# Design review: an antibody Fv against a Prunus dulcis DUF4219 protein

The starting design was an antibody Fv lying across helices and loops of a DUF4219 domain-containing protein from Prunus dulcis.

Target: MASEPGTAELRTPVFNGENYEFWSIRMKTILKSHGLWDLVENGFDVSDPKPGKEEEEGSKVAEVEKSTMAEILMKDARALGLIQSAVSDQIFPKILNEETSKGAWDILKQEFRGDK

Starting design: VH: QVQLLESGGKLVKPGGSLRLSCAASGFTFSDYSMIWIRQAPGKGLEWISYIHYFSDKKIYADSLMGRFTISRDNAKNSLYLQMNSLRTEDTAVYYCARGNPMYPLLAGPEEKRLHWGQGTLVTVSS VL: DIVMTQSPLSLPVTPGEPASISCRSSQSLVHRNRPPVVEWYLQKPGQSPQLLIYLASNRASGVPDRFSGSGSGTDFTLKISRVEAEDAGVYYCMQRQMLPFTFGGGTKVEIK

Computed backbone of the complex, before any changes:
């Protein structure tokens, strides 16, 4: 992104605890423009094989599965980073320890959306 | 191997300014949050500042708001603490520490623990 | 702010005996998807703090197995099954789950 001229930032909105619905609509748009909204909304499945029962040898299937999961986790971390950047310093502590983008999003939705 | 080396601690007069540095090596610096912690002589530990991986999230202990500024230069693998309007109660050993990874689910347990530097002494005295 | 209250403040121990240090948080430290982010440190005289336990109960690499951590909610404990002379120093608990991060006041362990 930093190397493309004319891709000047979609200004990331900053959620300060007010106007959640407006912020969430803008943030969804930003996440969609990066191809990330489905991951934020729906999460991903981390049902890996049980520890200690991995392939005895480095099979191609096991290596492909680890590579694909790694790509999903890196994509999710990018989404998480965008969400973290889109909150004020007063809100950020609420999502500090969330390790998935869906986790962070759902905390903000549950706390600030008017449907409790 | 994670290494953090603080520098810049020295004797300064009250009202003065001082900039501390923390040089990082042995890990991808831009992938981690960083923090400053201090310890006054004979006293306990106090967290004072946090900075996120991409540097635009900065959190300070309430008692220090406005006098200290945390910053980082990811190209130089360096963390900084600018201290202004120093007071005698700011006398302490200052530690930098590596915090949370950017990719938490890819990180092993060792990457999620706090890794400390060795500290640098700041003395504020007339 | 979450206050971490350590007890005792001073703990003289005979070598070979067990020791136990308590840390209570002013708020419950429940995380949705992982253990509480509670850490235990030992600071020996003239040294930086050394991590013993992270995530409430995990021993850091190189820490002897005589150290163990436990607890949940508001109550956390560090135990040393058989204290050795090198274990002397000040022990701190820390919560790193919510900003501002906060430390307990310390427990000075002395070997008699």
């Amino acid at each position: 992104m930093a190397s493309e001229p004319g891709t000047a930032e979609l200004r990331t909105p900053v959620f300060n605890g007010e106007n959640y619905e407006f912020w969430s609509i803008r943030m969804k748009t930003i996440l969609k423009s990066h191809g990330l909204w489905d991951l934020v909304e729906n999460g991903f499945d981390v049902s890996d094989p049980k520890p200690g029962k991995e392939e005895e040898e480095g099979s191609k299937v096991a290596e492909v599965e680890k590579s694909t999961m790694a790509e999903i986790l890196m994509k999710d971390a990018r989404a998480l980073g965008l969400i973290q950047s889109a909150v004020s310093d007063q809100i950020f502590p609420k999502i500090l320890n969330e390790e998935t983008s869906k986790g962070a999003w759902d905390i903000l939705k549950q706390e600030f959306r008017g449907d409790k | 191997q994670v290494q953090l080396l603080e520098s810049g601690g020295k004797l300064v007069k009250p009202g003065g300014s001082l900039r501390l540095s923390c040089a990082a090596s042995g890990f991808t610096f831009s992938d981690y949050s960083m923090i400053w912690i201090r310890q006054a002589p004979g006293k306990g530990l106090e967290w004072i500042s946090y900075i996120h991986y991409f540097s635009d999230k900065k959190i300070y202990a309430d008692s220090l708001m406005g006098r200290f500024t945390i910053s980082r230069d990811n190209a130089k693998n360096s963390l900084y603490l600018q201290m202004n309007s120093l007071r005698t109660e700011d006398t302490a050993v200052y530690y930098c520490a590596r915090g949370n990874p950017m990719y938490p689910l890819l990180a092993g347990p060792e990457e999620k623990r706090l890794h400390w530097g060795q500290g640098t002494l700041v003395t504020v005295s007339s | 702010d979450i206050v971490m209250t350590q007890s005792p403040l001073s703990l003289p121990v005979t070598p070979g005996e067990p020791a136990s240090i308590s840390c209570r948080s002013s708020q419950s430290l429940v995380h949705r998807n992982r253990p509480p982010v509670v850490e235990w440190y030992l600071q020996k005289p003239g040294q930086s703090p050394q991590l013993l336990i992270y995530l409430a109960s995990n021993r850091a690499s190189g820490v002897p197995d005589r150290f163990s951590g436990s607890g949940s909610g508001t109550d956390f404990t560090l135990k040393i099954s058989r204290v050795e002379a090198e274990d002397a120093g000040v022990y701190y608990c820390m919560q790193r789950q919510m900003l501002p991060f906060t430390f307990g006041g310390g427990t000075k362990v002395e070997i008699k």

Numbering is sequential along each chain, and binder residues are marked VH or VL. All structures and binding effects here were computed rather than measured.

CDR-H3 rested on the target's helical A70, L73, M74 and A77 and reached E99. CDR-H2 met target Q84, V87, D89 and F92, and CDR-L3 covered P93 and L96. CDR-L1 faced target N97, E99 and I107.

## VH Y50L + VH K112R

With these swaps, predicted binding dropped below that of the starting design. VH Y50 had lain against target F92 and L96, where the shorter leucine made no steady contact. VH R112 kept the lysine's salt bridge to target E99, so the lost ring was the likelier cause.

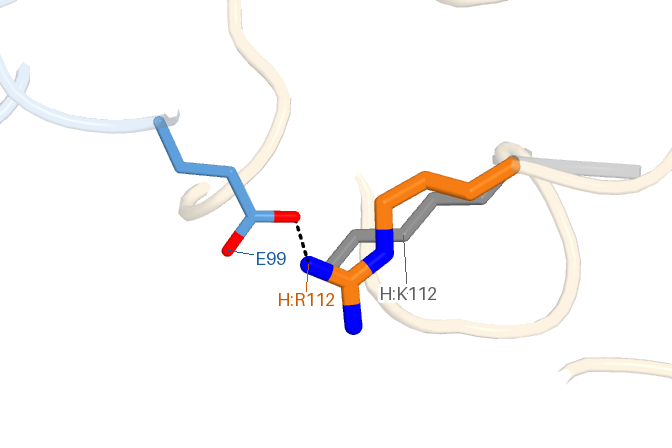
VH K112R beside target E99, with the old side chain gray, the new one orange and target residues blue. In every panel, a dashed line is a polar contact in that particular model; the text goes by what most predictions agree on, which may be fewer bonds.

## VH F54I + VL H31Y

This pair seemed to help predicted binding, and the candidate became the current lead. VH I54 touched target G81, where phenylalanine had made no steady contact. VL Y31 gave up histidine's hydrogen bond to the target N97 backbone but stayed against that residue, and it also reached E98 with a hydrogen bond. Neighboring VL R32 left target I107 and formed a salt bridge with E98. Either swap may have contributed.

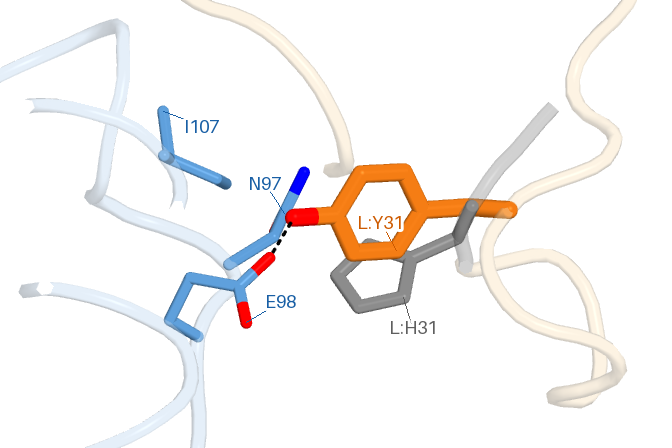
VL H31Y with target N97, E98 and I107.

## VH P104D + VL R34K

Carrying these swaps, the binder was greatly impaired in modelled binding relative to the current lead. VH D104 put a negative charge beside target E99, where proline had offered a neutral surface, and probably repelled it. VL K34 kept the salt bridge to E99 but lost arginine's hydrogen bond to the target N97 backbone.

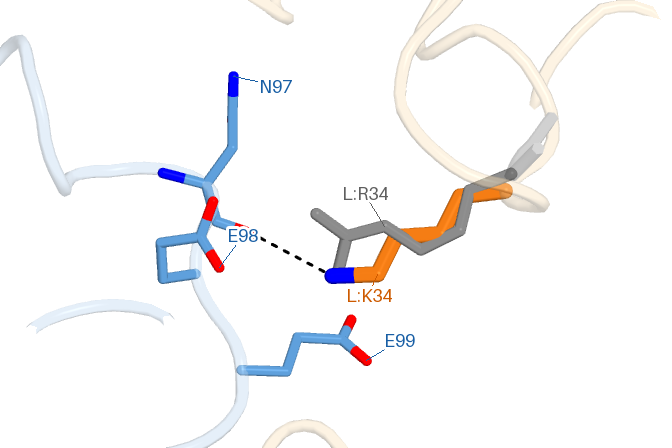
VL R34K with target N97, E98 and E99.

## VH L105N + VL R32I

The predicted outcome against the current lead was a large loss. VH L105 had nestled among target F44, L73 and E99. Asparagine retained L73 and hydrogen-bonded to the E99 backbone but lost F44, plausibly a poor trade in a largely hydrophobic spot. VL I32 could not replace arginine's salt bridge to target E98.

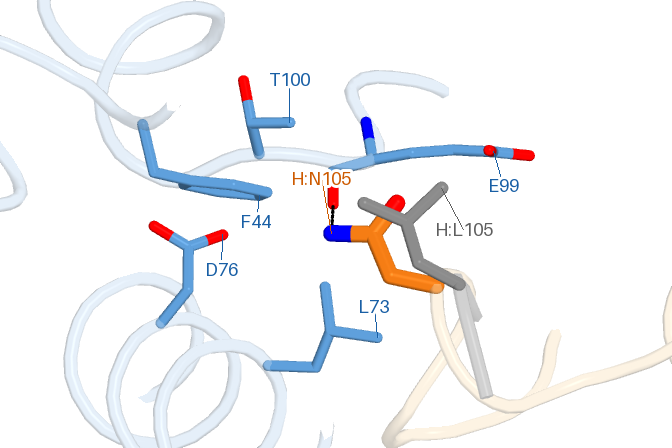
VH L105N with target F44, L73, D76, E99 and T100.

## VH M102L + VH P104L

These swaps reduced predicted affinity. VH M102 had only grazed target A77, and leucine made no steady contact. VH L104 still met target E99, while VH L106 lost target A70 and VH I54 lost G81. Removing the proline may have loosened CDR-H3, though the direct contacts explained little.

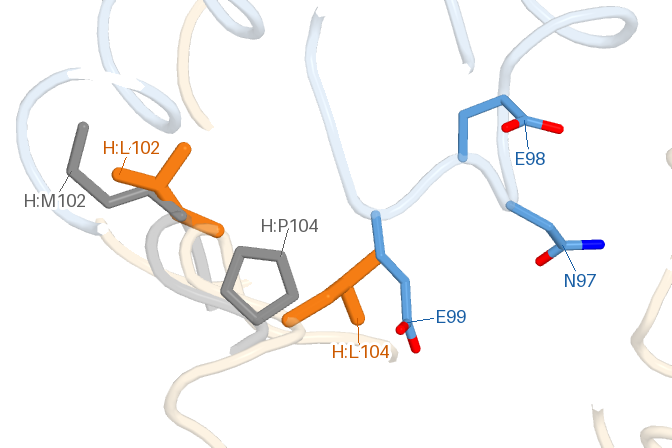
VH P104L and VH M102L with target N97, E98 and E99.

## VL R32E + VL Q97Y

This candidate was computed to underperform the current lead. VL E32 lost the salt bridge to target E98, as expected for an acid facing an acid. The hydrogen bonds from VL Y31 to target E98 and VL R34 to target N97 also disappeared. VL Y97 kept its backbone bond to target N97, pointing to the charge reversal as the likelier problem.

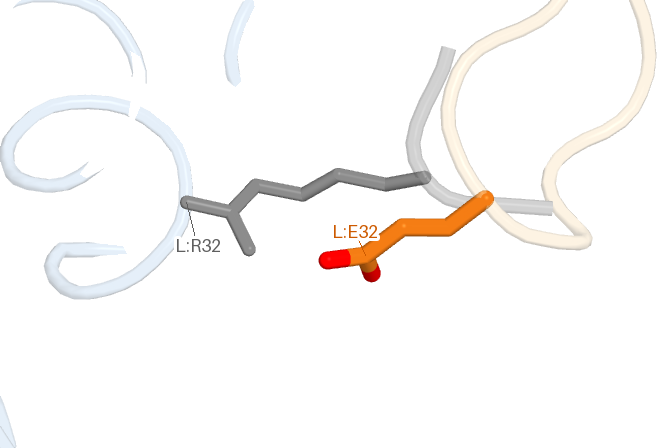
VL R32E, with the old binder laid onto the new pose and no target residue close enough to draw.

## VH D56N + VH Y103F + VL Y31H + VL R34N

Binding fell with this set, according to the model. VH 56 made no steady contact as either residue, and VH F103 held target A77 but lost M74. VL H31 no longer reached target E98, while VL N34 kept the bond to the target N97 backbone but lost the E99 salt bridge. A weaker hold on these glutamates may explain the drop.

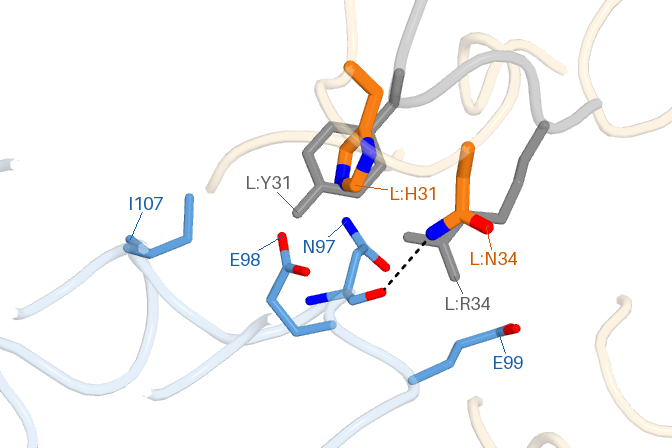
VL Y31H and VL R34N with target N97, E98, E99 and I107.

## VL Y31H + VL R32N

These swaps appeared to hurt predicted binding. VL H31 made no steady contact, where tyrosine had engaged target N97 and E98. VL N32 offered E98 a neutral hydrogen bond in place of a salt bridge, apparently too little to compensate.

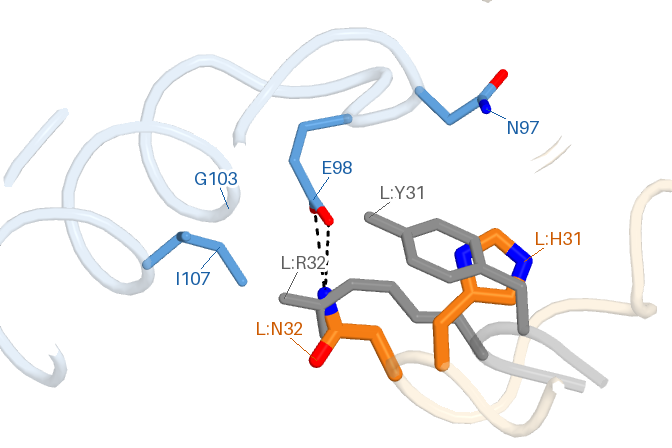
VL Y31H and VL R32N with target N97, E98, G103 and I107.

## VH I54F + VH I59L + VH L106N + VL Y31S

With these swaps, the binder was predicted to be weaker than the current lead. VH F54 still touched target G81, and VH L59 kept target D89 while trading P93 for F92. Polar VH N106 left target A70 and only brushed L73, and small VL S31 lost target N97 and E98. Those last swaps looked the most costly.

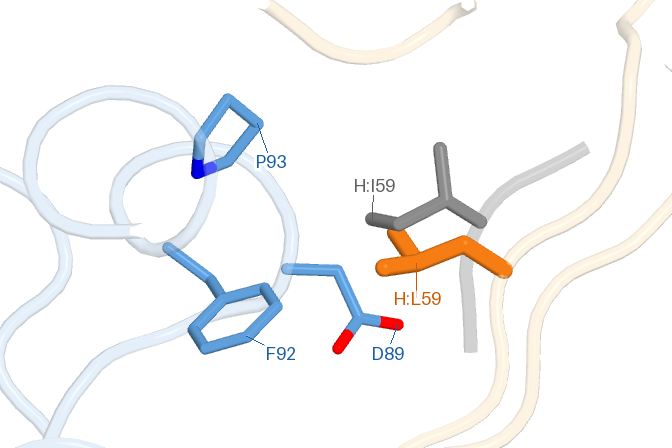
VH I59L with target D89, F92 and P93.

## VH Y50M + VH Y103F + VH L105N + VL R32P

The computed result was a large loss. VH M50 preserved contact with target F92 and L96, as did VH F103 with target M74 and A77. VH N105 again lost target F44, and VL P32 lost the target E98 salt bridge. Other swaps at VL 32 had accompanied milder drops without VH L105N, suggesting that the leucine mattered particularly.

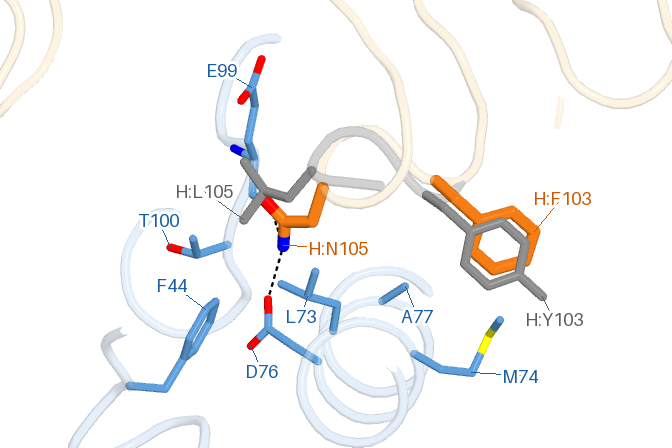
VH L105N and VH Y103F with target F44, L73, M74, D76, A77, E99 and T100.

## VH H52L + VH K57Q + VL Q97L + VL L99V

These swaps enhanced predicted affinity, and all were carried into the current lead. VH L52 lost histidine's hydrogen bond to target Q84 but still lay against Q84 and F92. VH Q57 gave up a salt bridge to target D89, kept the bond to the V87 backbone and added another to the Q84 backbone. VH K58 gained a backbone hydrogen bond to target D89.

VL L97 added close contact with target N97 to its backbone bond, while smaller VL V99 kept target P93 and released L96. A snugger fit around target F92 and N97 may have outweighed the losses, but no swap was isolated.

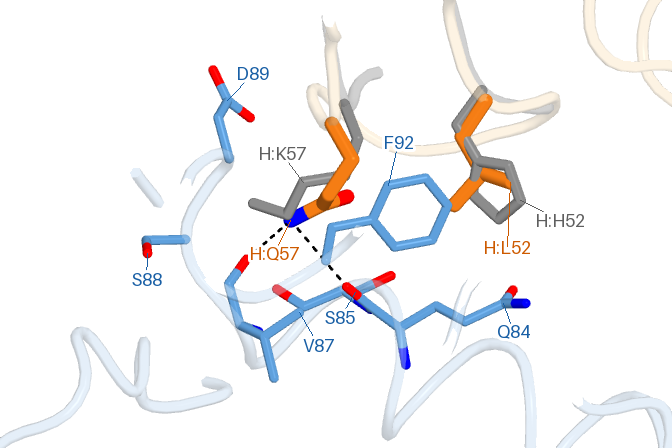
VH K57Q and VH H52L with target Q84, S85, V87, S88, D89 and F92.

## VH Y103V + VH L106F + VL Y31L + VL F101L

This candidate fell far short of the current lead in predicted binding. It could not be placed reliably on the target, so its new contacts were unknown. It removed the rings of VH Y103 (at target M74 and A77), VL Y31 (at N97 and E98) and VL F101 (at L96). It also enlarged VH L106, which may have crowded the target helix.

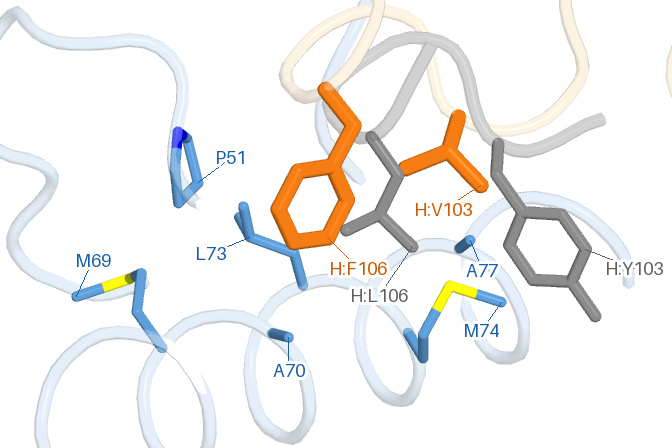
VH L106F and VH Y103V with target P51, M69, A70, L73, M74 and A77.

## VH K58R + VL N33S

Modelled binding held about steady, and the current lead was retained. VH R58 only skimmed target D89, where lysine had made a backbone hydrogen bond, so that bond may have counted for little. VL 33 had no steady contact before or after.

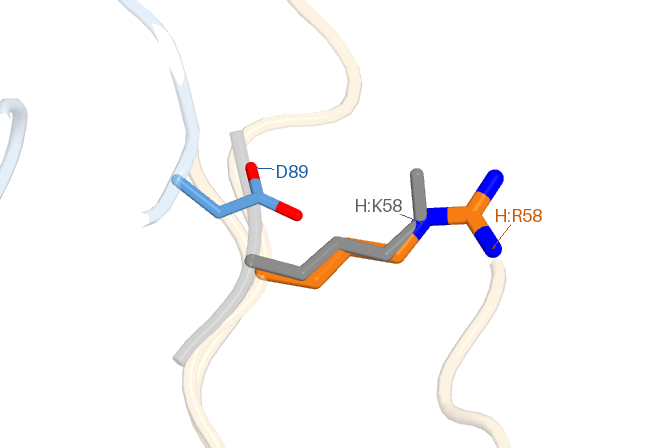
VH K58R beside target D89.

## VH L52Y + VH L105H + VL Y31R + VL F101V

This set seemed to hurt predicted binding severely, and no dependable bound arrangement emerged. Rings replaced the leucines at VH 52 (against target Q84 and F92) and VH 105 (against L73 and E99). The rings of VL Y31, at target N97 and E98, and VL F101, at target L96, were removed. Poor fit was plausible, but the cause could not be pinned down.

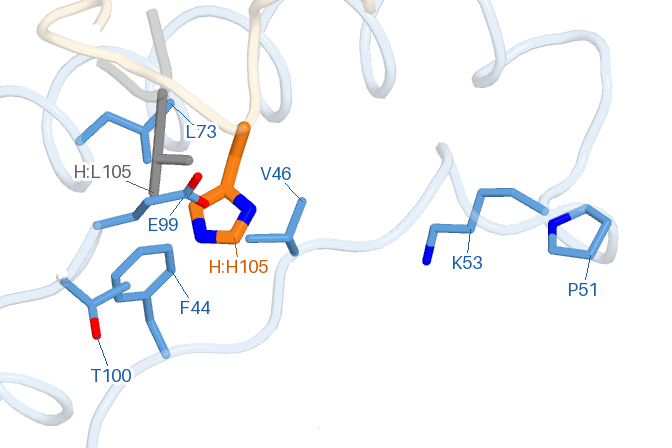
VH L105H with target F44, V46, P51, K53, L73, E99 and T100.

## The best design and what this target wants

The best design combined VH H52L + VH F54I + VH K57Q + VL H31Y + VL Q97L + VL L99V. It was predicted to bind far better than the start, with a confidently modelled interface.

Final design: VH: QVQLLESGGKLVKPGGSLRLSCAASGFTFSDYSMIWIRQAPGKGLEWISYILYISDQKIYADSLMGRFTISRDNAKNSLYLQMNSLRTEDTAVYYCARGNPMYPLLAGPEEKRLHWGQGTLVTVSS VL: DIVMTQSPLSLPVTPGEPASISCRSSQSLVYRNRPPVVEWYLQKPGQSPQLLIYLASNRASGVPDRFSGSGSGTDFTLKISRVEAEDAGVYYCMQRLMVPFTFGGGTKVEIK

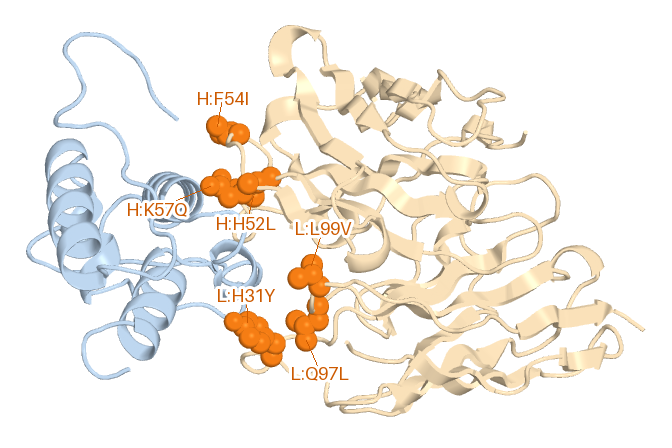
The whole final complex, with the target pale blue, the binder pale orange and side chains that differ from the start as orange spheres.

Since swaps came in groups, preferences at single positions remain inferences. The predictions favored hydrophobic cover for the target's A70 to A77 stretch, from VH Y103, L105 and L106. They also favored covering target F92, P93 and L96 with VH Y50, VH L52, VL V99 and VL F101, with VH Q57 bonding to the target backbone nearby.

At the target's N97 to E99 loop, the predictions favored tyrosine at VL 31, leucine at VL 97, proline at VH 104 and positive charges at VL 32, VL 34 and VH 112. They argued against acids near target E98 or E99, polar replacements for the CDR-H3 leucines, and shrinking the aromatic side chains at VH 50, VH 103, VL 31 and VL 101.